The target is a cell division ZapA family protein from Eubacteriales.

Target sequence: MINDIIEIKLNGKTYRARLDMGAIAAAQFDVQKVKENMTVVEMFDSIKKENYKVINSLIIESIKRCHPQLTTEDILEDMKLKEKSVIMGQVAELIKASLPIDEDKKKEME

Starting nanobody, numbered sequentially along the chain: DVQLQESGGGLVQAGGSLRLSCAASGSIDSMLVVGWWRQAPGKEREFVARILLNGKIELADSVKGRFTISIDSAENTLALQMNRLKPEDTAVYYCFAFKVGEYWGQGTQVTVSS

Backbone model:
């Protein structure tokens, strides 16, 4: 099993998610609807500045990688303002999952 | 783009301590993940410690309670405090950072004698 798929909980619902190049490209396309010419580097720079358009797009497009039948509206309905610290933690977990697999995680996958 | 340079390695007796430091040419605070990995002779590179973008700290099970990771924003450095060192900790230690891509230092040797 690939260790870069994680489970994200939003509004009590569990989604599978994967932050891959497909998700990043789709998020970039979505973000450009509100800020022309935003690069992937600029998107990632803005995460720590709490740019929720970027944050939400990365999460939503990562979920769509595992749930292609879901729409942006389906997922966005579960992204509540009261859970913003949880949402930031979800982005952190998605980015961690895309990093090199450590030996402890490699053993668990075997 | 970002260059990482480790320092503070060396030879130490078992039970001793070392503090590794990693200087960066770019802002460490701008990275989404920063951390330390190590590679012992004949072994695969393995995770040691990292700080995630939300401030969460993760440590490998083998170093929990002994190692502490921190960022010094004023000095723009990443540190690894290693206490109660064991011969098993002998390795080349690499500084690591991630934003869009991965950045690695050249490594610093840590040798723990019994």
């Amino acid at each position: 099993m690939i260790n870069d798929i994680i489970e994200i909980k939003l509004n009590g619902k569990t989604y599978r998610a994967r932050l891959d190049m497909g998700a990043i490209a789709a998020a970039q396309f979505d973000v450009q609807k509100v800020k022309e010419n935003m690069t992937v580097v600029e998107m990632f720079d803005s995460i720590k500045k709490e740019n929720y358009k970027v944050i939400n797009s990365l999460i939503i497009e990562s979920i769509k990688r595992c749930h292609p039948q879901l729409t942006t509206e389906d997922i966005l309905e579960d992204m509540k303002l009261k859970e913003k610290s949880v949402i930031m933690g979800q982005v952190a977990e998605l980015i961690k999952a895309s990093l090199p697999i450590d030996e402890d995680k490699k053993k668990e996958m075997e | 783009d970002v260059q990482l340079q480790e320092s503070g390695g060396g030879l130490v007796q078992a039970g001793g301590s070392l503090r590794l430091s990693c200087a960066a040419s770019g802002s460490i605070d701008s990275m989404l993940v920063v951390g330390w990995w190590r590679q012992a002779p004949g072994k695969e590179r393995e995770f040691v410690a990292r700080i995630l973008l939300n401030g969460k700290i993760e440590l490998a099970d083998s170093v929990k309670g002994r190692f502490t990771i921190s960022i010094d924003s004023a000095e723009n450095t990443l540190a690894l405090q290693m206490n109660r060192l064991k011969p098993e900790d002998t390795a080349v230690y690499y500084c690591f950072a991630f934003k869009v891509g991965e950045y690695w230092g050249q490594g610093t040797q840590v040798t723990v004698s019994s």

All structures and outcomes here come from computation, and none has been measured.

If K99H in the binder's CDR3 is tested, it is predicted to come out ahead of the starting design. Lys99 offers only a salt bridge to target Asp45. His99 hydrogen-bonds to that residue's side chain and backbone, and also packs against target Val41 and Phe44. A compact, polar ring seems to suit this mixture of charged and hydrophobic neighbors. The mutant becomes the parent, the design on which further changes are made.

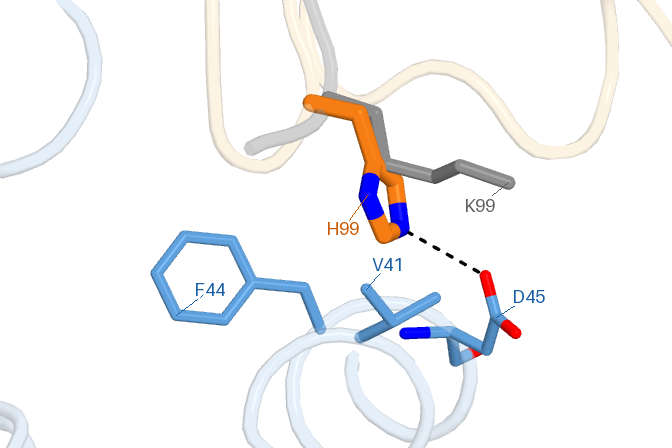
K99H beside target Val41, Phe44 and Asp45, with the old side chain gray, the new one orange and the target's residues blue. Throughout, dashed lines are the polar contacts of just the one model drawn; the text follows the consensus of the predictions, so the two can differ.

Should L32Y be made in CDR1, predicted recognition of the target deteriorates sharply. Leu32 lies against target Phe44, Ile47, Lys48 and Ile95, a largely hydrophobic patch. The mutant has no reliable modelled pose, so its contacts are unknown, but tyrosine may be too bulky here. Leu32 stays.

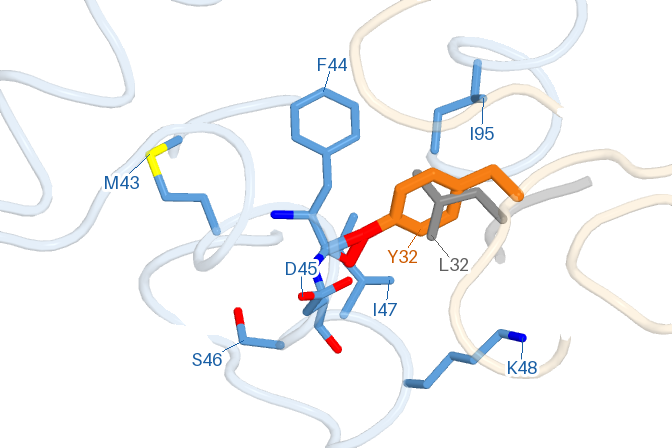
L32Y with target residues including Phe44, Ile47, Lys48 and Ile95.

The predicted effect of V100T in CDR3 on binding is roughly neutral. Threonine has nearly the shape of valine and touches the same target residues, Val40, Val41 and Phe44. The site apparently tolerates a hydroxyl without rewarding it, and the parent is unchanged.

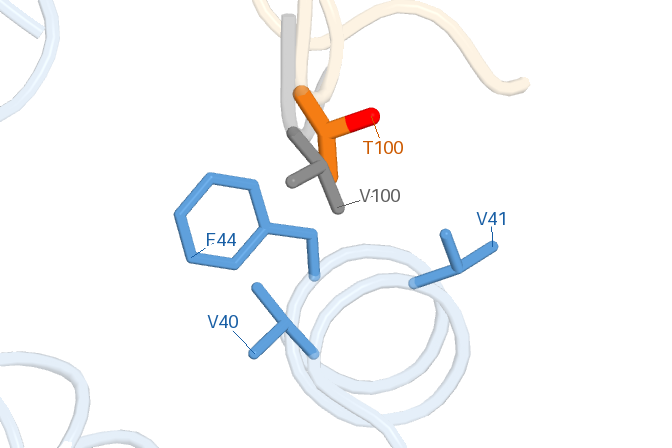
V100T with target Val40, Val41 and Phe44.

After M31F in CDR1, with H99N and E102R in CDR3, the binder is expected to bind more loosely. In the parent, the Met31 backbone hydrogen-bonds to target Lys48, His99 engages target Asp45, and Glu102 rests on target Pro100. The mutant cannot be placed with confidence. Losing the histidine ring is a plausible cause, but the changes cannot be judged separately, and none is kept.

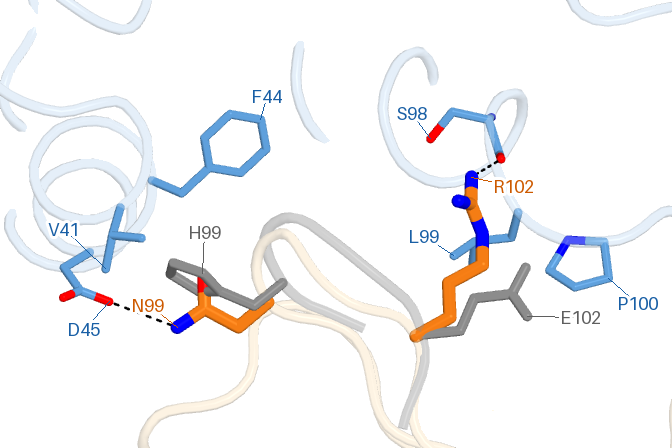
H99N and E102R with target Val41, Phe44, Asp45, Ser98, Leu99 and Pro100.

If R50P in CDR2 is tested with F96G and F98I in CDR3, the mutant is predicted to fall far behind the parent. All three original residues contact target Leu99, and Phe98 also reaches target Ile95. No dependable pose emerges. Removing aromatic rings probably strips away hydrophobic packing, while proline and glycine may disturb the binder's fold. The parent stands.

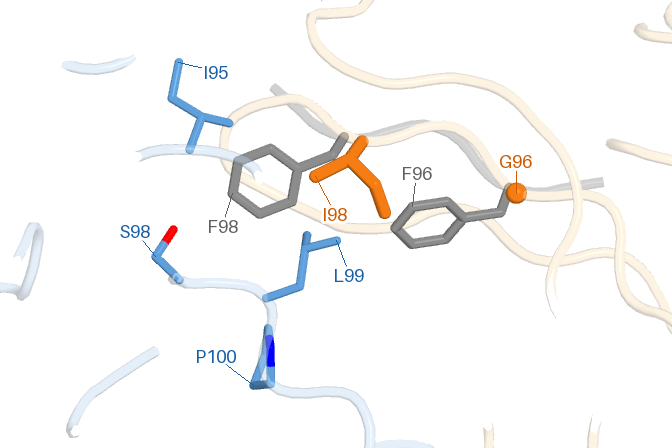
F98I and F96G with target Ile95, Ser98, Leu99 and Pro100.

Should S30R be made in CDR1, predicted recognition improves. Ser30 only grazes target Lys48, whereas the long, positive arginine forms a salt bridge with target Asp45. This pairing probably explains the gain, which comes despite the loss of a salt bridge between binder Glu44 and target Lys106. Arg30 joins His99 in the new parent.

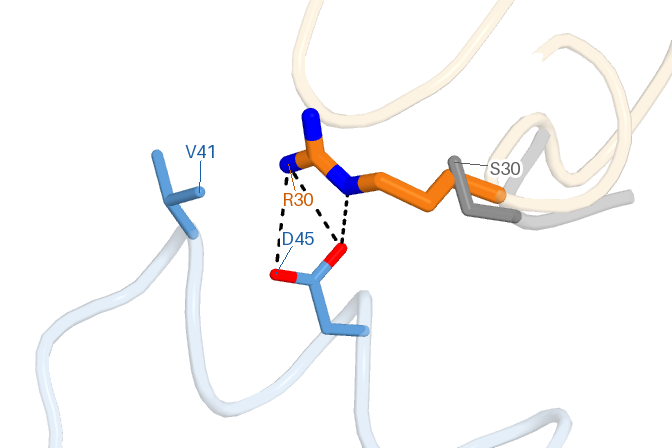
S30R with target Val41 and Asp45.

The predicted effect of combining D29Y and M31F in CDR1 with H99D in CDR3 is strongly negative. The parent's Asp29 and Met31 both hydrogen-bond to target Lys48 through their backbones, and the mutant's pose is too uncertain to show whether these bonds survive. Aspartate at 99 could be repelled by target Asp45, although the new aromatic residues may also contribute. The changes are dropped.

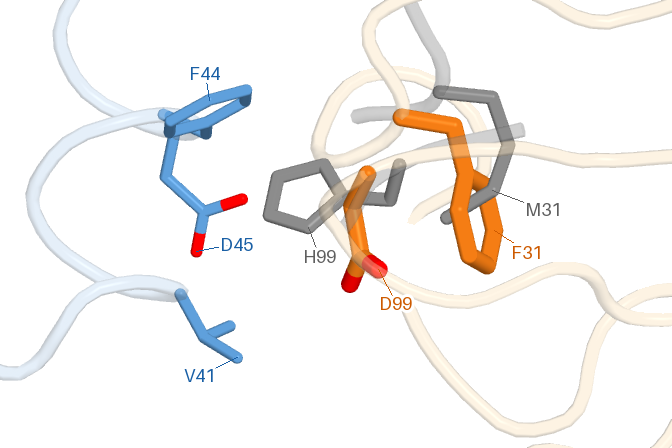
H99D and M31F with target Val41, Phe44 and Asp45.

After V33I in CDR1, with V100T and E102S in CDR3, the binder is expected to bind much more tightly. Val33 touches only target Leu99, while the larger Ile33 also reaches target Ile95 and Lys96. Thr100 preserves valine's contacts, and Ser102 largely withdraws from target Pro100. Binder Leu53 meanwhile loses touch with target Val91 and Ile95. Since V100T alone made little difference earlier, fuller packing at 33 or removal of the charge at 102 may matter more, but neither is isolated. All three changes enter the parent.

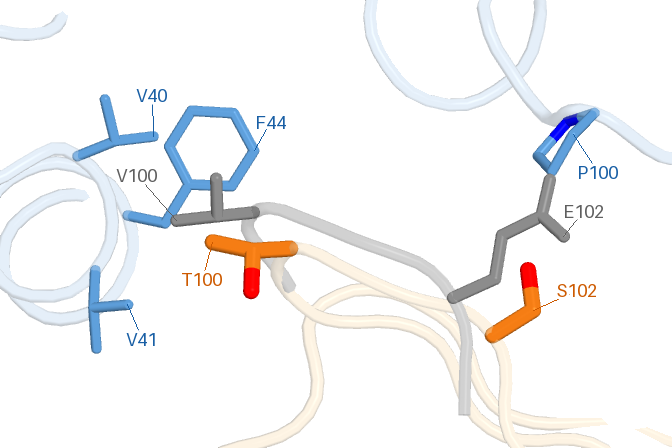
V100T and E102S with target Val40, Val41, Phe44 and Pro100.

If D29P and I33L in CDR1 are tested with H99N in CDR3, the mutant is predicted to trail the parent by a wide margin. Pro29 retains the backbone bond to target Lys48, but Leu33 misses target Ile95, and Asn99 merely brushes target Phe44 and Asp45, without histidine's hydrogen bonds. Binder Arg30 also comes near the like-charged target Lys49. Any of these could contribute, and the parent is retained.

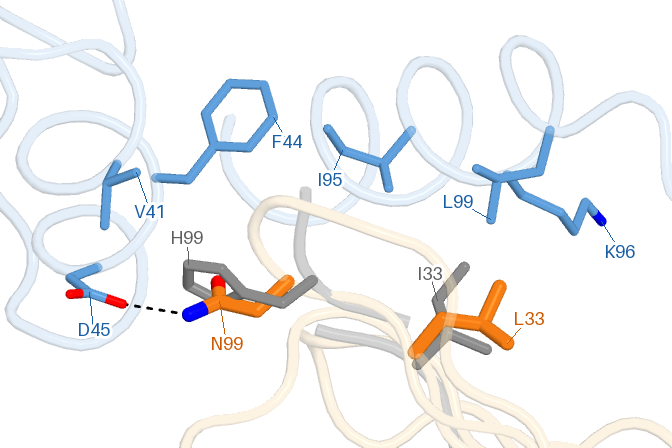
I33L and H99N with target Val41, Phe44, Asp45, Ile95, Lys96 and Leu99.

Should M31L be made in CDR1, predicted recognition deteriorates. Both residues bond to target Lys48 through the backbone, so the local contacts do not explain the result. Farther away, binder Trp104 loses contact with target Ile101, which may reflect a small change in how the binder sits. Met31 stays.

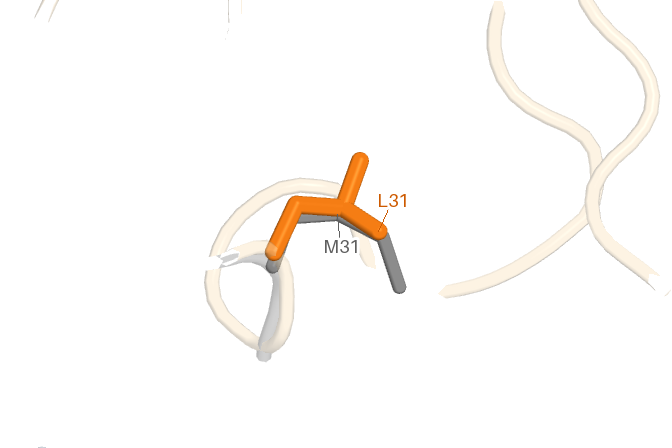
M31L, with no target residue near enough to be drawn.

The predicted effect of H99K, which restores the original CDR3 residue, is strongly negative. Lysine regains its salt bridge with target Asp45 but gives up the ring's hydrogen bonds and its packing on target Val41 and Phe44. Binder Trp37 and Trp104, both in the framework, also part from target Ile101. Charge pairing seems a poor substitute for the fit of histidine, which is kept.

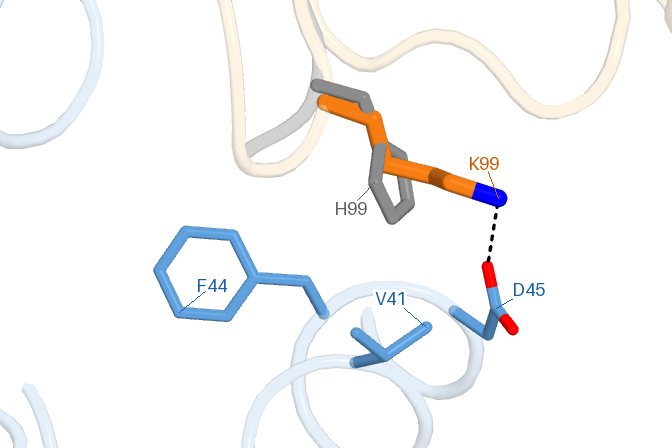
H99K with target Val41, Phe44 and Asp45.

After N54S in CDR2, the binder is expected to bind far more loosely. Asn54 packs against target Ala92, while the shorter serine only skims target Met88, Gly89 and Ala92. The framework tryptophans again lose target Ile101. Asparagine may supply the reach needed to rest on this helix, and it remains in place.

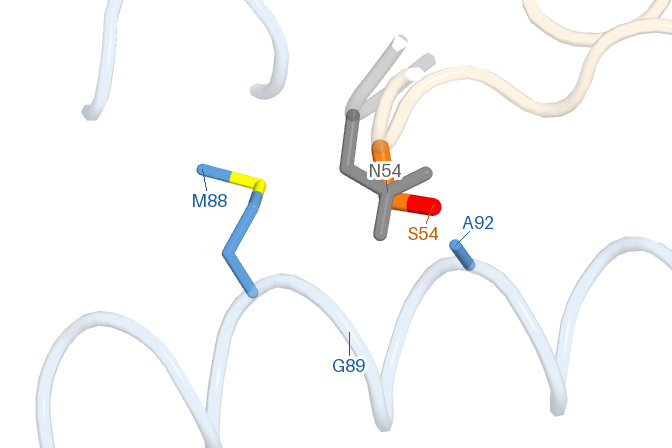
N54S with target Met88, Gly89 and Ala92.

If L32F is tested in CDR1, it is predicted to come out far behind the parent. Phenylalanine keeps leucine's contacts with target Phe44, Lys48 and Ile95 and adds target Ile47. However, binder Leu53 loses Ile47, and binder His99 and Thr100 lose target Val41 and Val40, respectively. The ring seems to make room at its neighbors' expense, in keeping with the tyrosine result. Leu32 is retained.

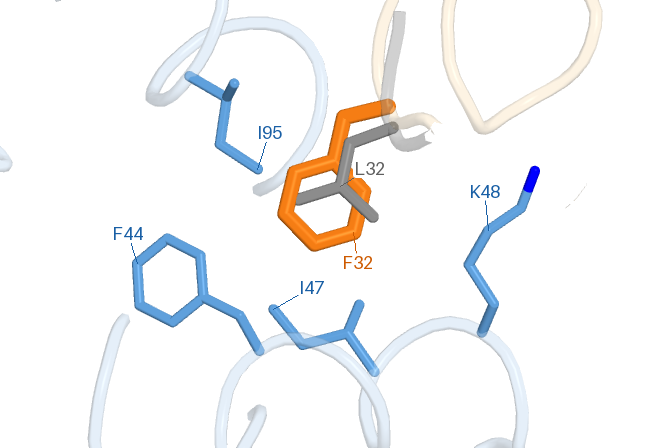
L32F with target Phe44, Ile47, Lys48 and Ile95.

Should H99Y be made in CDR3, predicted recognition deteriorates greatly. Tyrosine still touches and hydrogen-bonds to target Asp45, but lacks histidine's bond to its backbone and the packing on target Val41 and Phe44. Adjacent binder Thr100 loses target Val40 and Phe44. The larger ring probably fits this site poorly, and His99 stays.

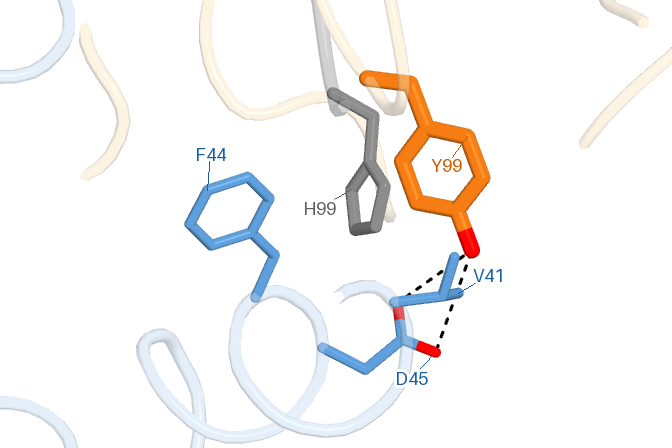
H99Y with target Val41, Phe44 and Asp45.

The predicted effect of D29Y in CDR1, together with R50I and L53Y in CDR2, is strongly negative. Tyr29 keeps the backbone bond to target Lys48, and Ile50 touches target Lys96 without arginine's like charge. Tyr53 keeps leucine's contacts, reaches Lys48 and hydrogen-bonds to the backbone of target Met88 and Ala92. These apparent gains come with the loss of binder Met31's bond to Lys48 and binder Trp104's contact with target Ile101. No single cause can be assigned, and none of the changes is kept.

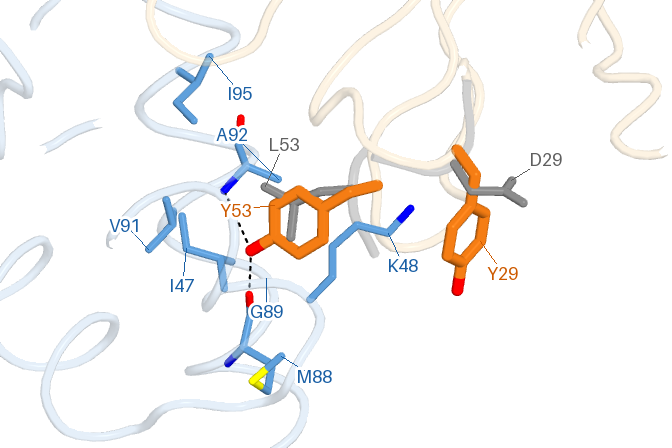
L53Y and D29Y with target residues including Ile47, Lys48, Met88 and Ala92.

After L52P in CDR2, the binder is expected to bind much more loosely. Proline touches target Lys96 as leucine does, but the salt bridge between binder Lys56 and target Glu93 disappears. Proline restricts the backbone and may reshape the loop that presents Lys56. The parent keeps Leu52.

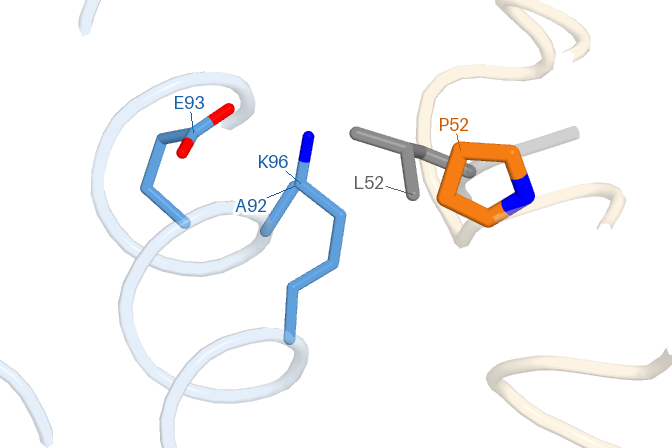
L52P with target Ala92, Glu93 and Lys96.

If L53W is tested in CDR2, it is predicted to finish well behind the parent. Leucine contacts target Ile47 and Ala92, and tryptophan extends this to Lys48, Val91 and Ile95. The binder shifts, however, separating its Met31, Leu32 and Lys56 from target Lys48, Ile95 and Glu93, respectively. The large ring apparently displaces more useful contacts than it supplies, so Leu53 stays.

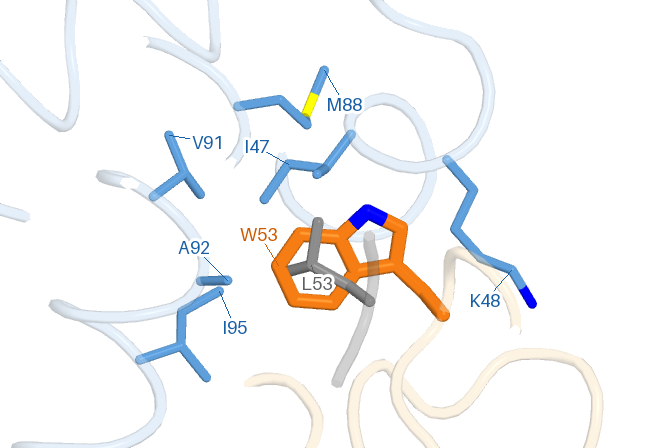
L53W with target Ile47, Lys48, Met88, Val91, Ala92 and Ile95.

Should R50N, L53R and E58N be made together in CDR2, predicted recognition deteriorates severely. The mutant yields no trustworthy pose. It removes the charge that pairs Glu58 with target Lys96 and puts a positive residue where Leu53 meets hydrophobic target Ile47 and Ala92. Either could outweigh any relief from removing Arg50's like charge near Lys96. The parent is unchanged.

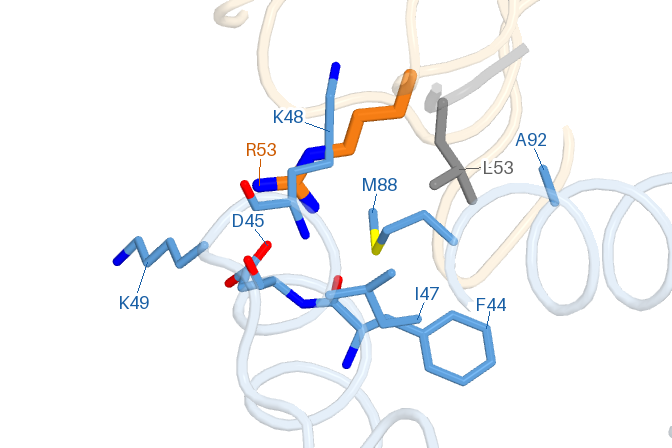
L53R, with the mutant laid onto the parent's pose, near target residues including Ile47, Lys48 and Ala92.

The predicted effect of L32I in CDR1 is strongly negative. Isoleucine keeps the contacts with target Phe44 and Ile95 but loses target Lys48. It matches leucine in size yet branches closer to the backbone, suggesting that shape matters here as well as bulk. Leu32 is kept.

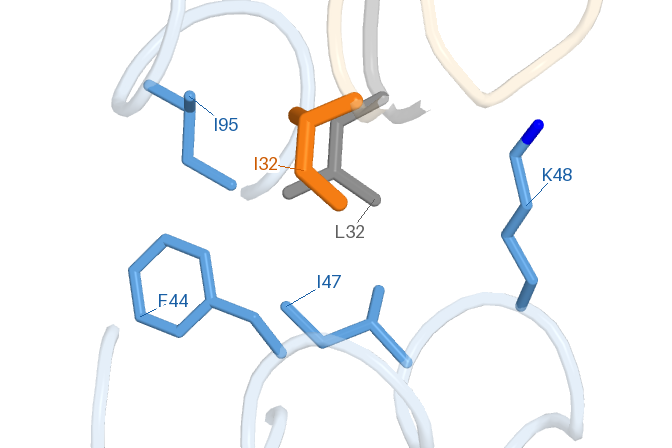
L32I with target Phe44, Ile47, Lys48 and Ile95.

The best design carries S30R, V33I, K99H, V100T and E102S. Its modelled interface is confident, and it is predicted to bind far better than the starting nanobody.

Final sequence: DVQLQESGGGLVQAGGSLRLSCAASGSIDRMLIVGWWRQAPGKEREFVARILLNGKIELADSVKGRFTISIDSAENTLALQMNRLKPEDTAVYYCFAFHTGSYWGQGTQVTVSS

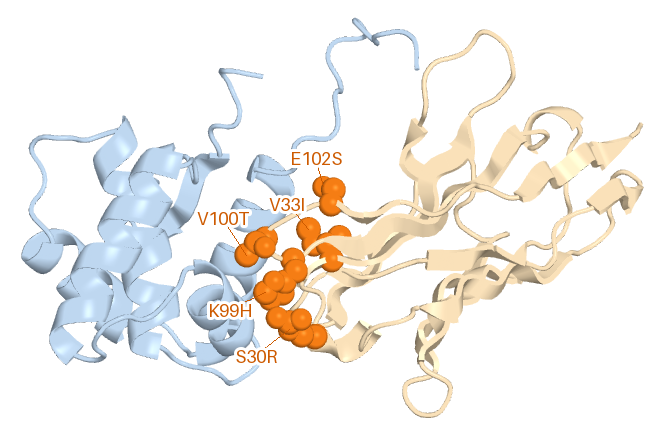
The final complex, with the target pale blue, the binder pale orange and side chains that differ from the start as orange spheres.

The predictions favor a binder that covers the target's hydrophobic surface around Phe44, Ile47, Ala92, Ile95 and Leu99 with closely fitting side chains. Leucine is preferred at binder positions 32 and 53, while Ile33, Phe96 and Phe98 cover target Leu99, although these three are never tested individually. Binder position 100 accepts valine or threonine, and the framework tryptophans rest on target Ile101.

Around this surface, target Asp45 is best served by histidine at binder position 99 and arginine at 30. Binder Lys56 and Glu58 pair with target Glu93 and Lys96, the CDR1 backbone holds target Lys48, and Met31 and Asn54 are worth preserving. The predictions disfavor aromatic rings or isoleucine at 32, tryptophan at 53, proline at 52, and lysine or tyrosine at 99. Extra contacts at one position are a poor bargain when they cost neighboring residues theirs.